# Fitting a minibinder to an EVE domain-containing protein

How can a small protein grip a surface that is both charged and greasy? This site, on an EVE domain-containing protein from Chloroflexota, mixes arginines, lysines and a glutamate with tryptophan, tyrosines and methionine. Charged groups need water or a polar partner, while nonpolar surfaces favor being covered, and a binder has to accommodate both.

Target sequence: MANTYWMIVTDKNNFNITEEKGFSIQGIDFRNRRKAVRMTENDRVLYYIKESRSFSATVTVTSDCFEDDSKIWENNNSDEKFPFRVNIEPNVVLKPEKFLDALQIAPTMEYIKKWPPESWYMAFYGMLHILSQRDFHFIENEMNRINRLNK

Starting binder, a helical design of 91 residues: SKDEIEEELEEKIQKLKLKLAKLLSKNKKKKPFYAKIAEKIDDNAVNIKELKKAIKILEKLIKFAENDIDEKKAESVEKIAENLYKMKKLN

The predicted pose of the binder on its target:
């Protein structure tokens, strides 16, 4: 069974909430429900932070998708509860000052090759995306290198 | 089916979003509110009705970007998009 490599686009506040939960659970918004219900054990997730346009962490999915509308994450302008949830465990977690700038990576990604260089970030609008295995592993390897150099 | 319709609408939204991105890159008009409206659509359009409205909004933005339309006329499109998604968020 092939694993799916996901990217989750989040704001800094919601990433901090996920981190405060020990990278144990992640919720997906209703708009992305059809993709979220396909998430399952051993899938991988790359986090992208909107405000800094940078990659912050990778995790492994440790459950199938389940529904829970209890309040964990925040959305200032809607009643979004992020109700499609998976359990996760952390793999690579960067310190905020070491987040990997996506600008240097974006031109090499298969996911966004056809997007204009000046507007590549528009390809990351929306919370849940599928990456190629190649893109995911390249980015995670760069994040691992950053962690080793800064130990 | 309902799922097939939603998938078709979402595919069309992605195509329109890409077309808008190319126009914004080539047109030298740097109107960040066009990109902001596209982001609000990706964050908030959750059903067939809202997906269809999102397509109409993106098509108007593309026409404004193609025709070098005055910023004041473009503001009316932004207000329409904000009202649509503000009403959704009043719950």
């Amino acid at each position: 069974m092939a694993n799916t490599y996901w990217m989750i686009v989040t704001d800094k506040n919601n990433f901090n909430i996920t981190e405060e939960k020990g990278f144990s659970i992640q919720g997906i918004d209703f708009r992305n429900r059809r993709k979220a219900v396909r998430m399952t054990e051993n899938d991988r997730v790359l986090y992208y932070i909107k405000e800094s346009r940078s990659f912050s962490a990778t995790v492994t999915v440790t459950s199938d998708c389940f529904e829970d509308d209890s309040k964990i994450w925040e959305n200032n302008n809607s009643d979004e509860k992020f109700p499609f949830r998976v359990n996760i465990e952390p793999n690579v977690v960067l310190k905020p000052e070491k987040f990997l700038d996506a600008l240097q990576i974006a031109p090499t990604m298969e996911y966004i090759k056809k997007w204009p260089p000046e507007s590549w970030y528009m390809a990351f609008y929306g919370m849940l995306h599928i990456l190629s295995q190649r893109d995911f592993h390249f980015i995670e390897n760069e994040m691992n290198r950053i962690n080793r150099l800064n130990k | 089916s309902k799922d097939e319709i939603e998938e078709e609408l979402e595919e069309k939204i992605q195509k329109l979003k890409l077309k808008l991105a190319k126009l914004l890159s080539k047109n030298k008009k740097k109107k960040p509110f066009y990109a902001k409206i596209a982001e609000k659509i990706d964050d908030n359009a959750v059903n067939i009705k809202e997906l269809k409205k999102a397509i109409k909004i993106l098509e108007k933005l593309i026409k404004f970007a193609e025709n070098d339309i005055d910023e004041k006329k473009a503001e009316s499109v932004e207000k329409i998009a904000e009202n649509l998604y503000k009403m959704k968020k009043l719950n």

All structures and binding effects here are computed rather than measured. The starting binder has no reliably predicted position on the target. Each mutant is built from the best design so far and compared with it, and substitutions always refer to the binder.

## E6K and V46A

Does the E6K/V46A mutant retain, exceed or fall short of the starting design's predicted binding?

Result: It falls short. E6K reverses a charge in helix 1, and V46A shrinks a loop side chain. Neither design docks convincingly, so contacts cannot explain the difference.

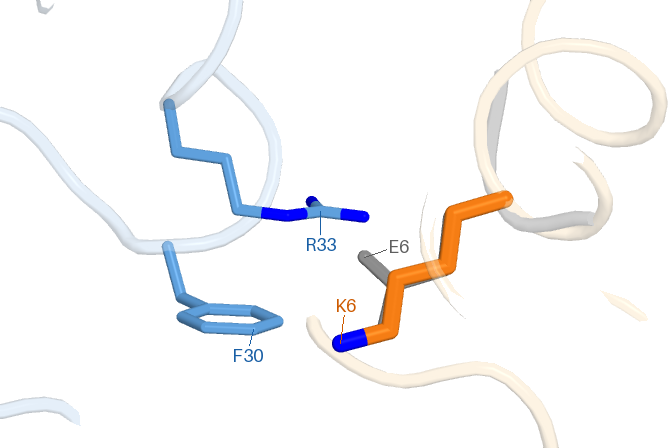
E6K near target Phe30 and Arg33, with the old binder laid onto the new pose; close-ups show old side chains in gray, new ones in orange and target residues in blue. Only one of the repeated predictions is pictured each time, with dashes for its possible hydrogen bonds; the discussion ignores those that don't recur across predictions.

## K22Y and V46P

Would you expect K22Y with V46P to help the binder engage the target?

Result: No, the pair is predicted to hinder engagement. An aromatic ring replaces a positive charge in helix 1, and proline restricts the loop's backbone. The binder's placement remains uncertain.

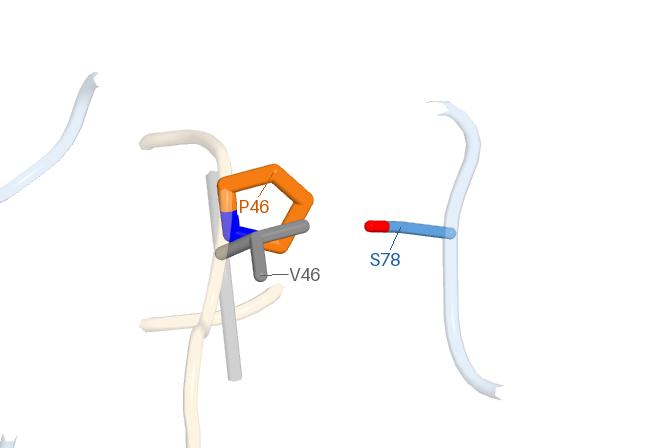
V46P with target Ser78, the old binder laid onto the new pose.

## E10Y and E39K

How would E10Y and E39K change the interaction?

Result: They would weaken it, according to the prediction. Helices 1 and 2 each lose a glutamate. Added positive charge might suit the target's arginines poorly, but there is no dependable pose to check this against.

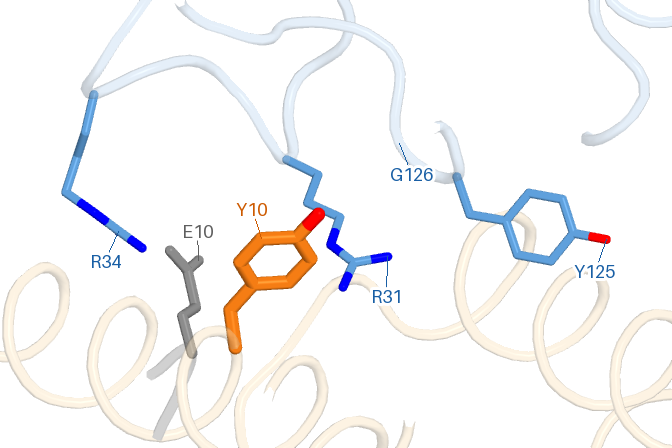
E10Y with target Arg31, Arg34, Tyr125 and Gly126.

## L18F and E39N

Does L18F with E39N match, beat or trail the best design so far?

Result: Its predicted binding trails. Helix 1 gains a bulkier hydrophobe and helix 2 a shorter, neutral side chain, yet no clear interface emerges.

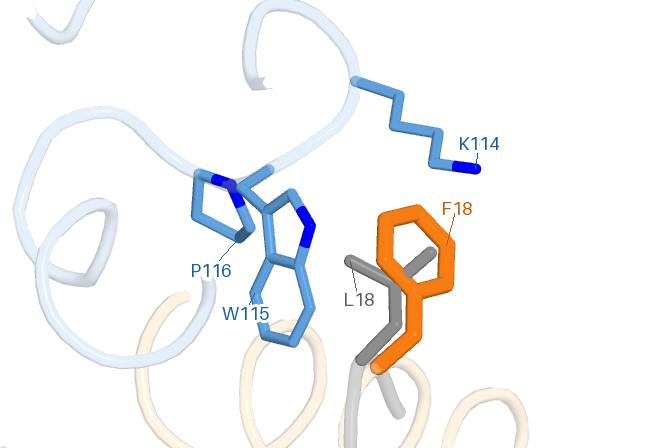
L18F with target Lys114, Trp115 and Pro116.

## E10H and I41V

Should E10H and I41V help engagement?

Result: No, they are expected to hinder it. Histidine removes a negative charge from helix 1, and valine trims a carbon from helix 2. With docking unresolved, the cause stays open.

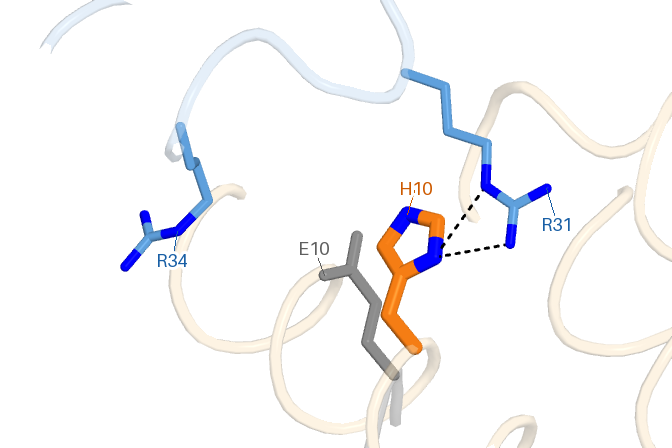
E10H with target Arg31 and Arg34.

## E10Q and A21L

What would E10Q and A21L do to the interaction?

Result: They would weaken it in the model. Both lie in helix 1, where glutamine keeps glutamate's shape without its charge and leucine adds nonpolar bulk. There are no trustworthy contacts to compare.

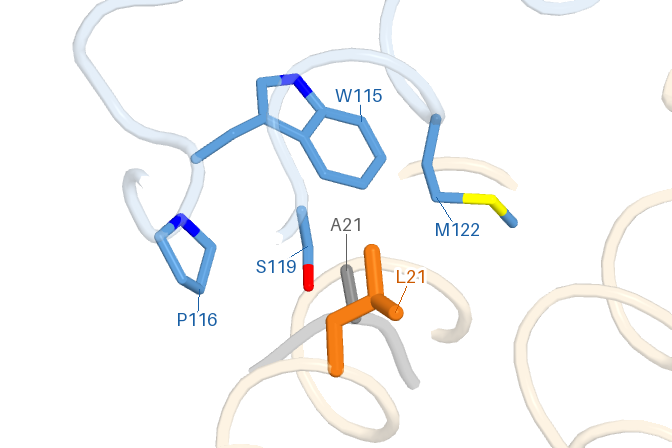
A21L with target Trp115, Pro116, Ser119 and Met122.

## E10Q and A45L

Does E10Q with A45L retain, exceed or fall short of the current predicted binding?

Result: It falls short. The same neutral glutamine now accompanies a larger loop residue, and the binder still finds no definite position. Every replacement of binder Glu10 has fared worse, though always alongside another substitution.

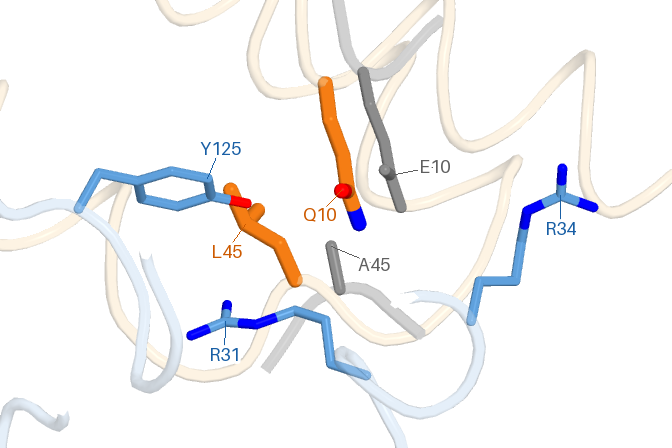
E10Q and A45L with target Arg31, Arg34 and Tyr125.

## A38E and L51R

Would you expect A38E and L51R to help?

Result: No, predicted engagement suffers. Charges replace nonpolar residues in helices 2 and 3. That could disturb the binder's own packing, although no reliable complex is available to explain the loss.

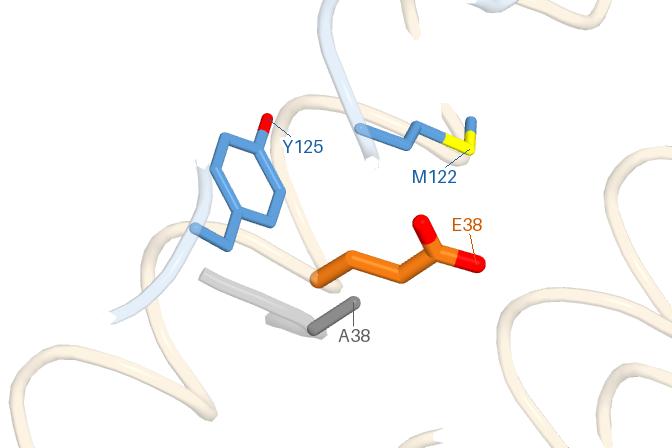
A38E with target Met122 and Tyr125.

## L18A and A35N

How would L18A with A35N affect the interaction?

Result: The pair is predicted to weaken it. Helix 1 loses hydrophobic surface, while helix 2 gains an amide that is less helix-friendly than alanine. The pose is again too uncertain to interpret.

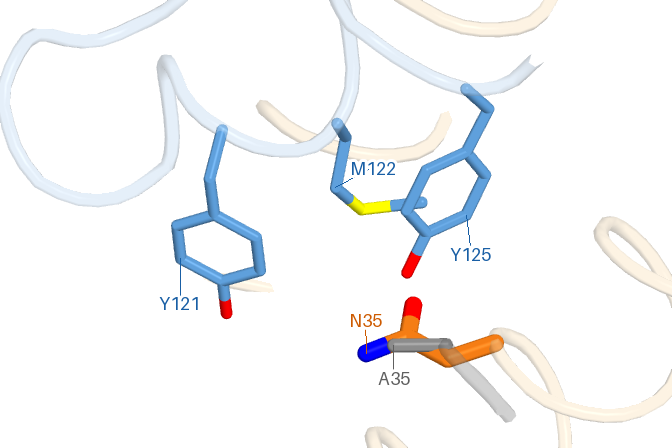
A35N with target Tyr121, Met122 and Tyr125.

## A21D and E39Q

Does the A21D/E39Q mutant match, beat or trail the best design so far?

Result: It trails in predicted binding. Helix 1 gains a negative charge and helix 2 loses one. Docking stays ambiguous, so the starting sequence remains the one to build on.

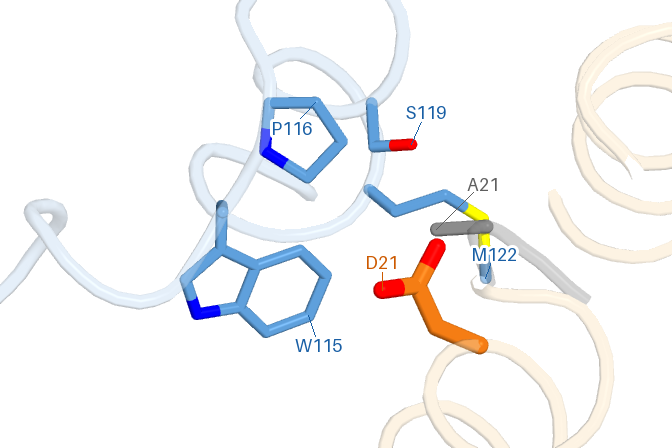
A21D with target Trp115, Pro116, Ser119 and Met122.

## K31L and A35S

Should K31L with A35S help the binder engage?

Result: Yes, the prediction says it should, and both substitutions are carried forward. A well-defined pose appears, with both helix 2 positions at the interface. Binder Leu31 rests against target Glu118 and Ser119. Binder Ser35 nestles against target Met122 and makes a hydrogen bond, involving backbone, with target Tyr125.

Leucine is easier to bury than lysine, and serine is small enough to let a helix approach closely. Either could contribute, and this mutant does not separate them.

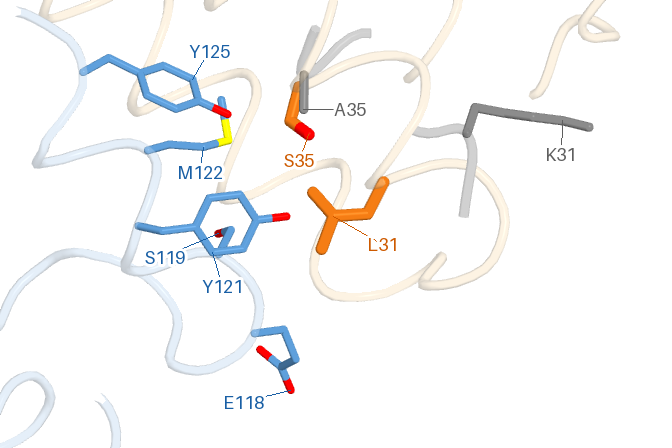
K31L and A35S with target Glu118, Ser119, Tyr121, Met122 and Tyr125, the old binder laid onto the new pose.

## K17L and N91R

How would K17L and N91R change the interaction?

Result: They are predicted to strengthen it greatly, making this the best design so far. In helix 1, binder Lys17 lies against target Trp115, whereas its replacement, Leu17, packs against target Tyr125. At the binder's C-terminus, Asn91 has no lasting contact and Arg91 only grazes target Asp79. Binder Ser35 also gains contact with target Tyr121, while the salt bridge from binder Glu10 to target Arg31 disappears.

Leucine plausibly suits these aromatic surroundings because it covers a ring without bringing a charge along. Still, the gain belongs to the pair.

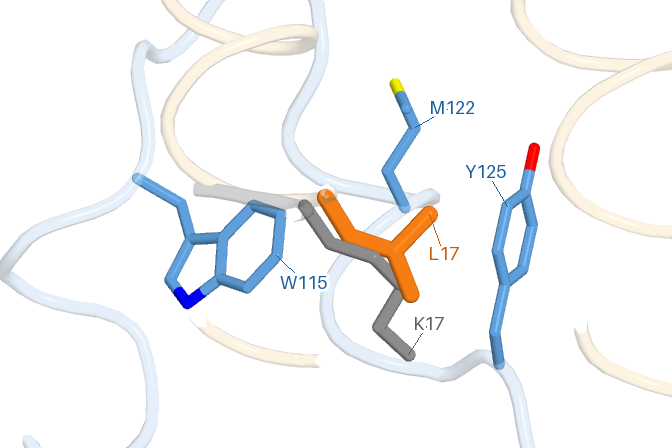
K17L with target Trp115, Met122 and Tyr125.

## A38P and E39D

Does A38P with E39D retain, exceed or fall short of the current predicted binding?

Result: It falls short. In helix 2, binder Ala38 only brushes target Met122 and Tyr125, while Pro38 presses on Met122. Binder Glu39 leans on target Tyr125, a contact the shorter Asp39 does not sustain.

Helix 1 changes partners too. Binder Glu10 regains its salt bridge to target Arg31, and both it and binder Ile13 reach target Tyr125. However, binder Ala21 loses target Ser119 and Met122, and binder Ser25 loses target Glu118. Proline may distort helix 2 enough to shift the whole fit.

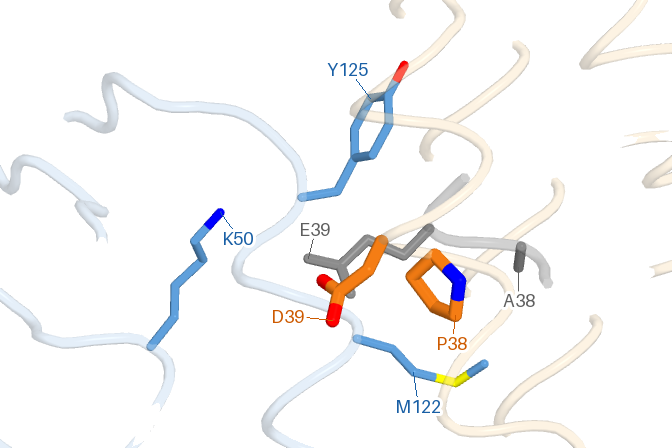
A38P and E39D with target Lys50, Met122 and Tyr125.

## L31K and V46G

Would you expect L31K and V46G to help engagement?

Result: No, they should hinder it, by the prediction. Binder Leu31 packs against target Glu118, Ser119 and Tyr121, but the restored lysine offers only a hydrogen bond to the Glu118 backbone. In the binder's loop, Val46 rests on target Arg31, whereas Gly46 merely skims it and target Phe30.

Binder Glu10 gains packing and a salt bridge with target Arg31, and binder Ala21 picks up target Pro116 while losing its backbone hydrogen bond with target Ser119. Reduced packing at both substituted positions probably outweighs the gains.

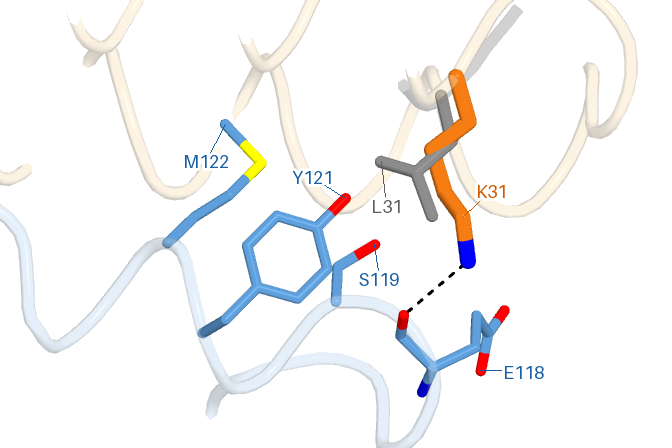
L31K with target Glu118, Ser119, Tyr121 and Met122.

## L31Q and E39A

What would L31Q and E39A do to the interaction?

Result: They are predicted to weaken it sharply. The binder no longer docks in a defined way. These helix 2 substitutions remove the leucine that covers target Glu118, Ser119 and Tyr121, along with the glutamate that reaches target Tyr125.

Both polar replacements for binder Leu31 have now fared worse, which suggests a preference for a hydrophobe, though neither was tried alone.

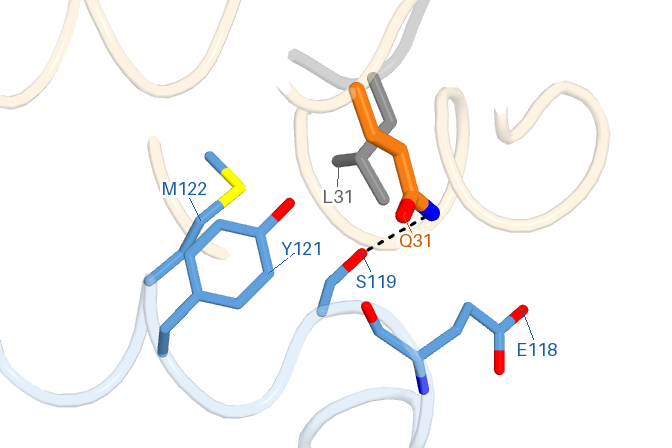
L31Q with target Glu118, Ser119, Tyr121 and Met122.

## E50Y and Y85F

Does E50Y with Y85F match, beat or trail the best design so far?

Result: It beats it in predicted binding, and both substitutions stay. Binder position 50, in helix 3, has no persistent target contact as glutamate or tyrosine. In helix 4, binder Tyr85 grazes target Asn77, and Phe85, lacking the hydroxyl, loses even that.

The salt bridge from binder Glu10 to target Arg31 returns, but it also appears in mutants that fare worse. The contacts therefore do not explain the gain well, and the effect may be indirect.

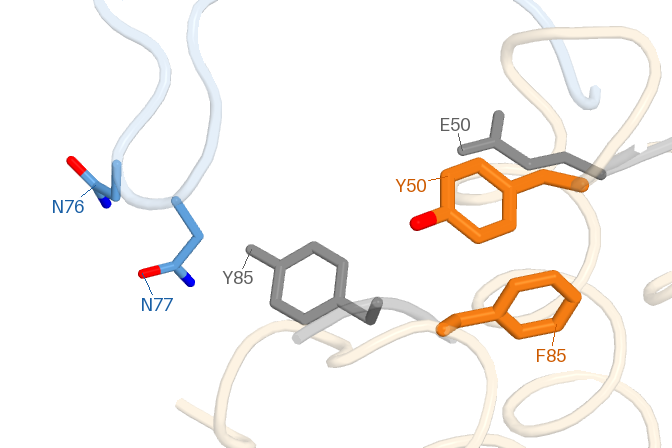
Y85F and E50Y with target Asn76 and Asn77.

## The final design

The overall best carries K17L, K31L, A35S, E50Y, Y85F and N91R. It has a confidently modelled interface and is predicted to bind far better than the start.

Final sequence: SKDEIEEELEEKIQKLLLKLAKLLSKNKKKLPFYSKIAEKIDDNAVNIKYLKKAIKILEKLIKFAENDIDEKKAESVEKIAENLFKMKKLR

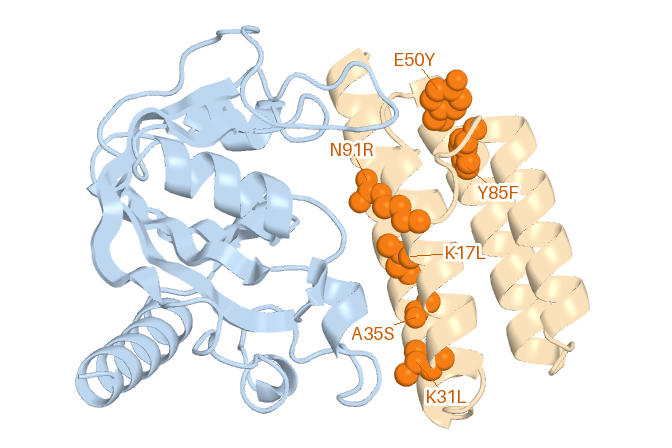
The whole final complex, with the target in pale blue, the binder in pale orange and side chains that differ from the start as orange spheres.

## What this target wants from a binder

The predictions favor nonpolar cover from helix 1 over the target's rings and methionine. Binder Leu17 meets target Trp115 and Tyr125, and binder Leu18 meets target Lys114 and Trp115. Binder Leu20, Ala21 and Leu24 gather around target Met122, with the small Ala21 also making a backbone hydrogen bond with target Ser119. Binder Lys22 and Ser25 border target Pro116.

In helix 2, they favor a hydrophobe at binder position 31, against target Glu118, Ser119 and Tyr121. Position 35 suits a small hydroxyl-bearing residue, with serine hydrogen bonding to target Tyr121. Position 39 appears to need glutamate's length to reach target Tyr125.

The target's arginines are matched by acids. Binder Asp3 pairs with target Arg34, binder Glu6 with target Arg33 and Arg34, and binder Glu10 and Asp42 with target Arg31.

The predictions discourage replacing binder Glu6, Glu10 or Glu39, enlarging Ala21, making position 31 polar, putting proline in helix 2, or stripping the side chain from Val46. Since every mutant carries two substitutions, these preferences are firmer for the combinations than for any single residue.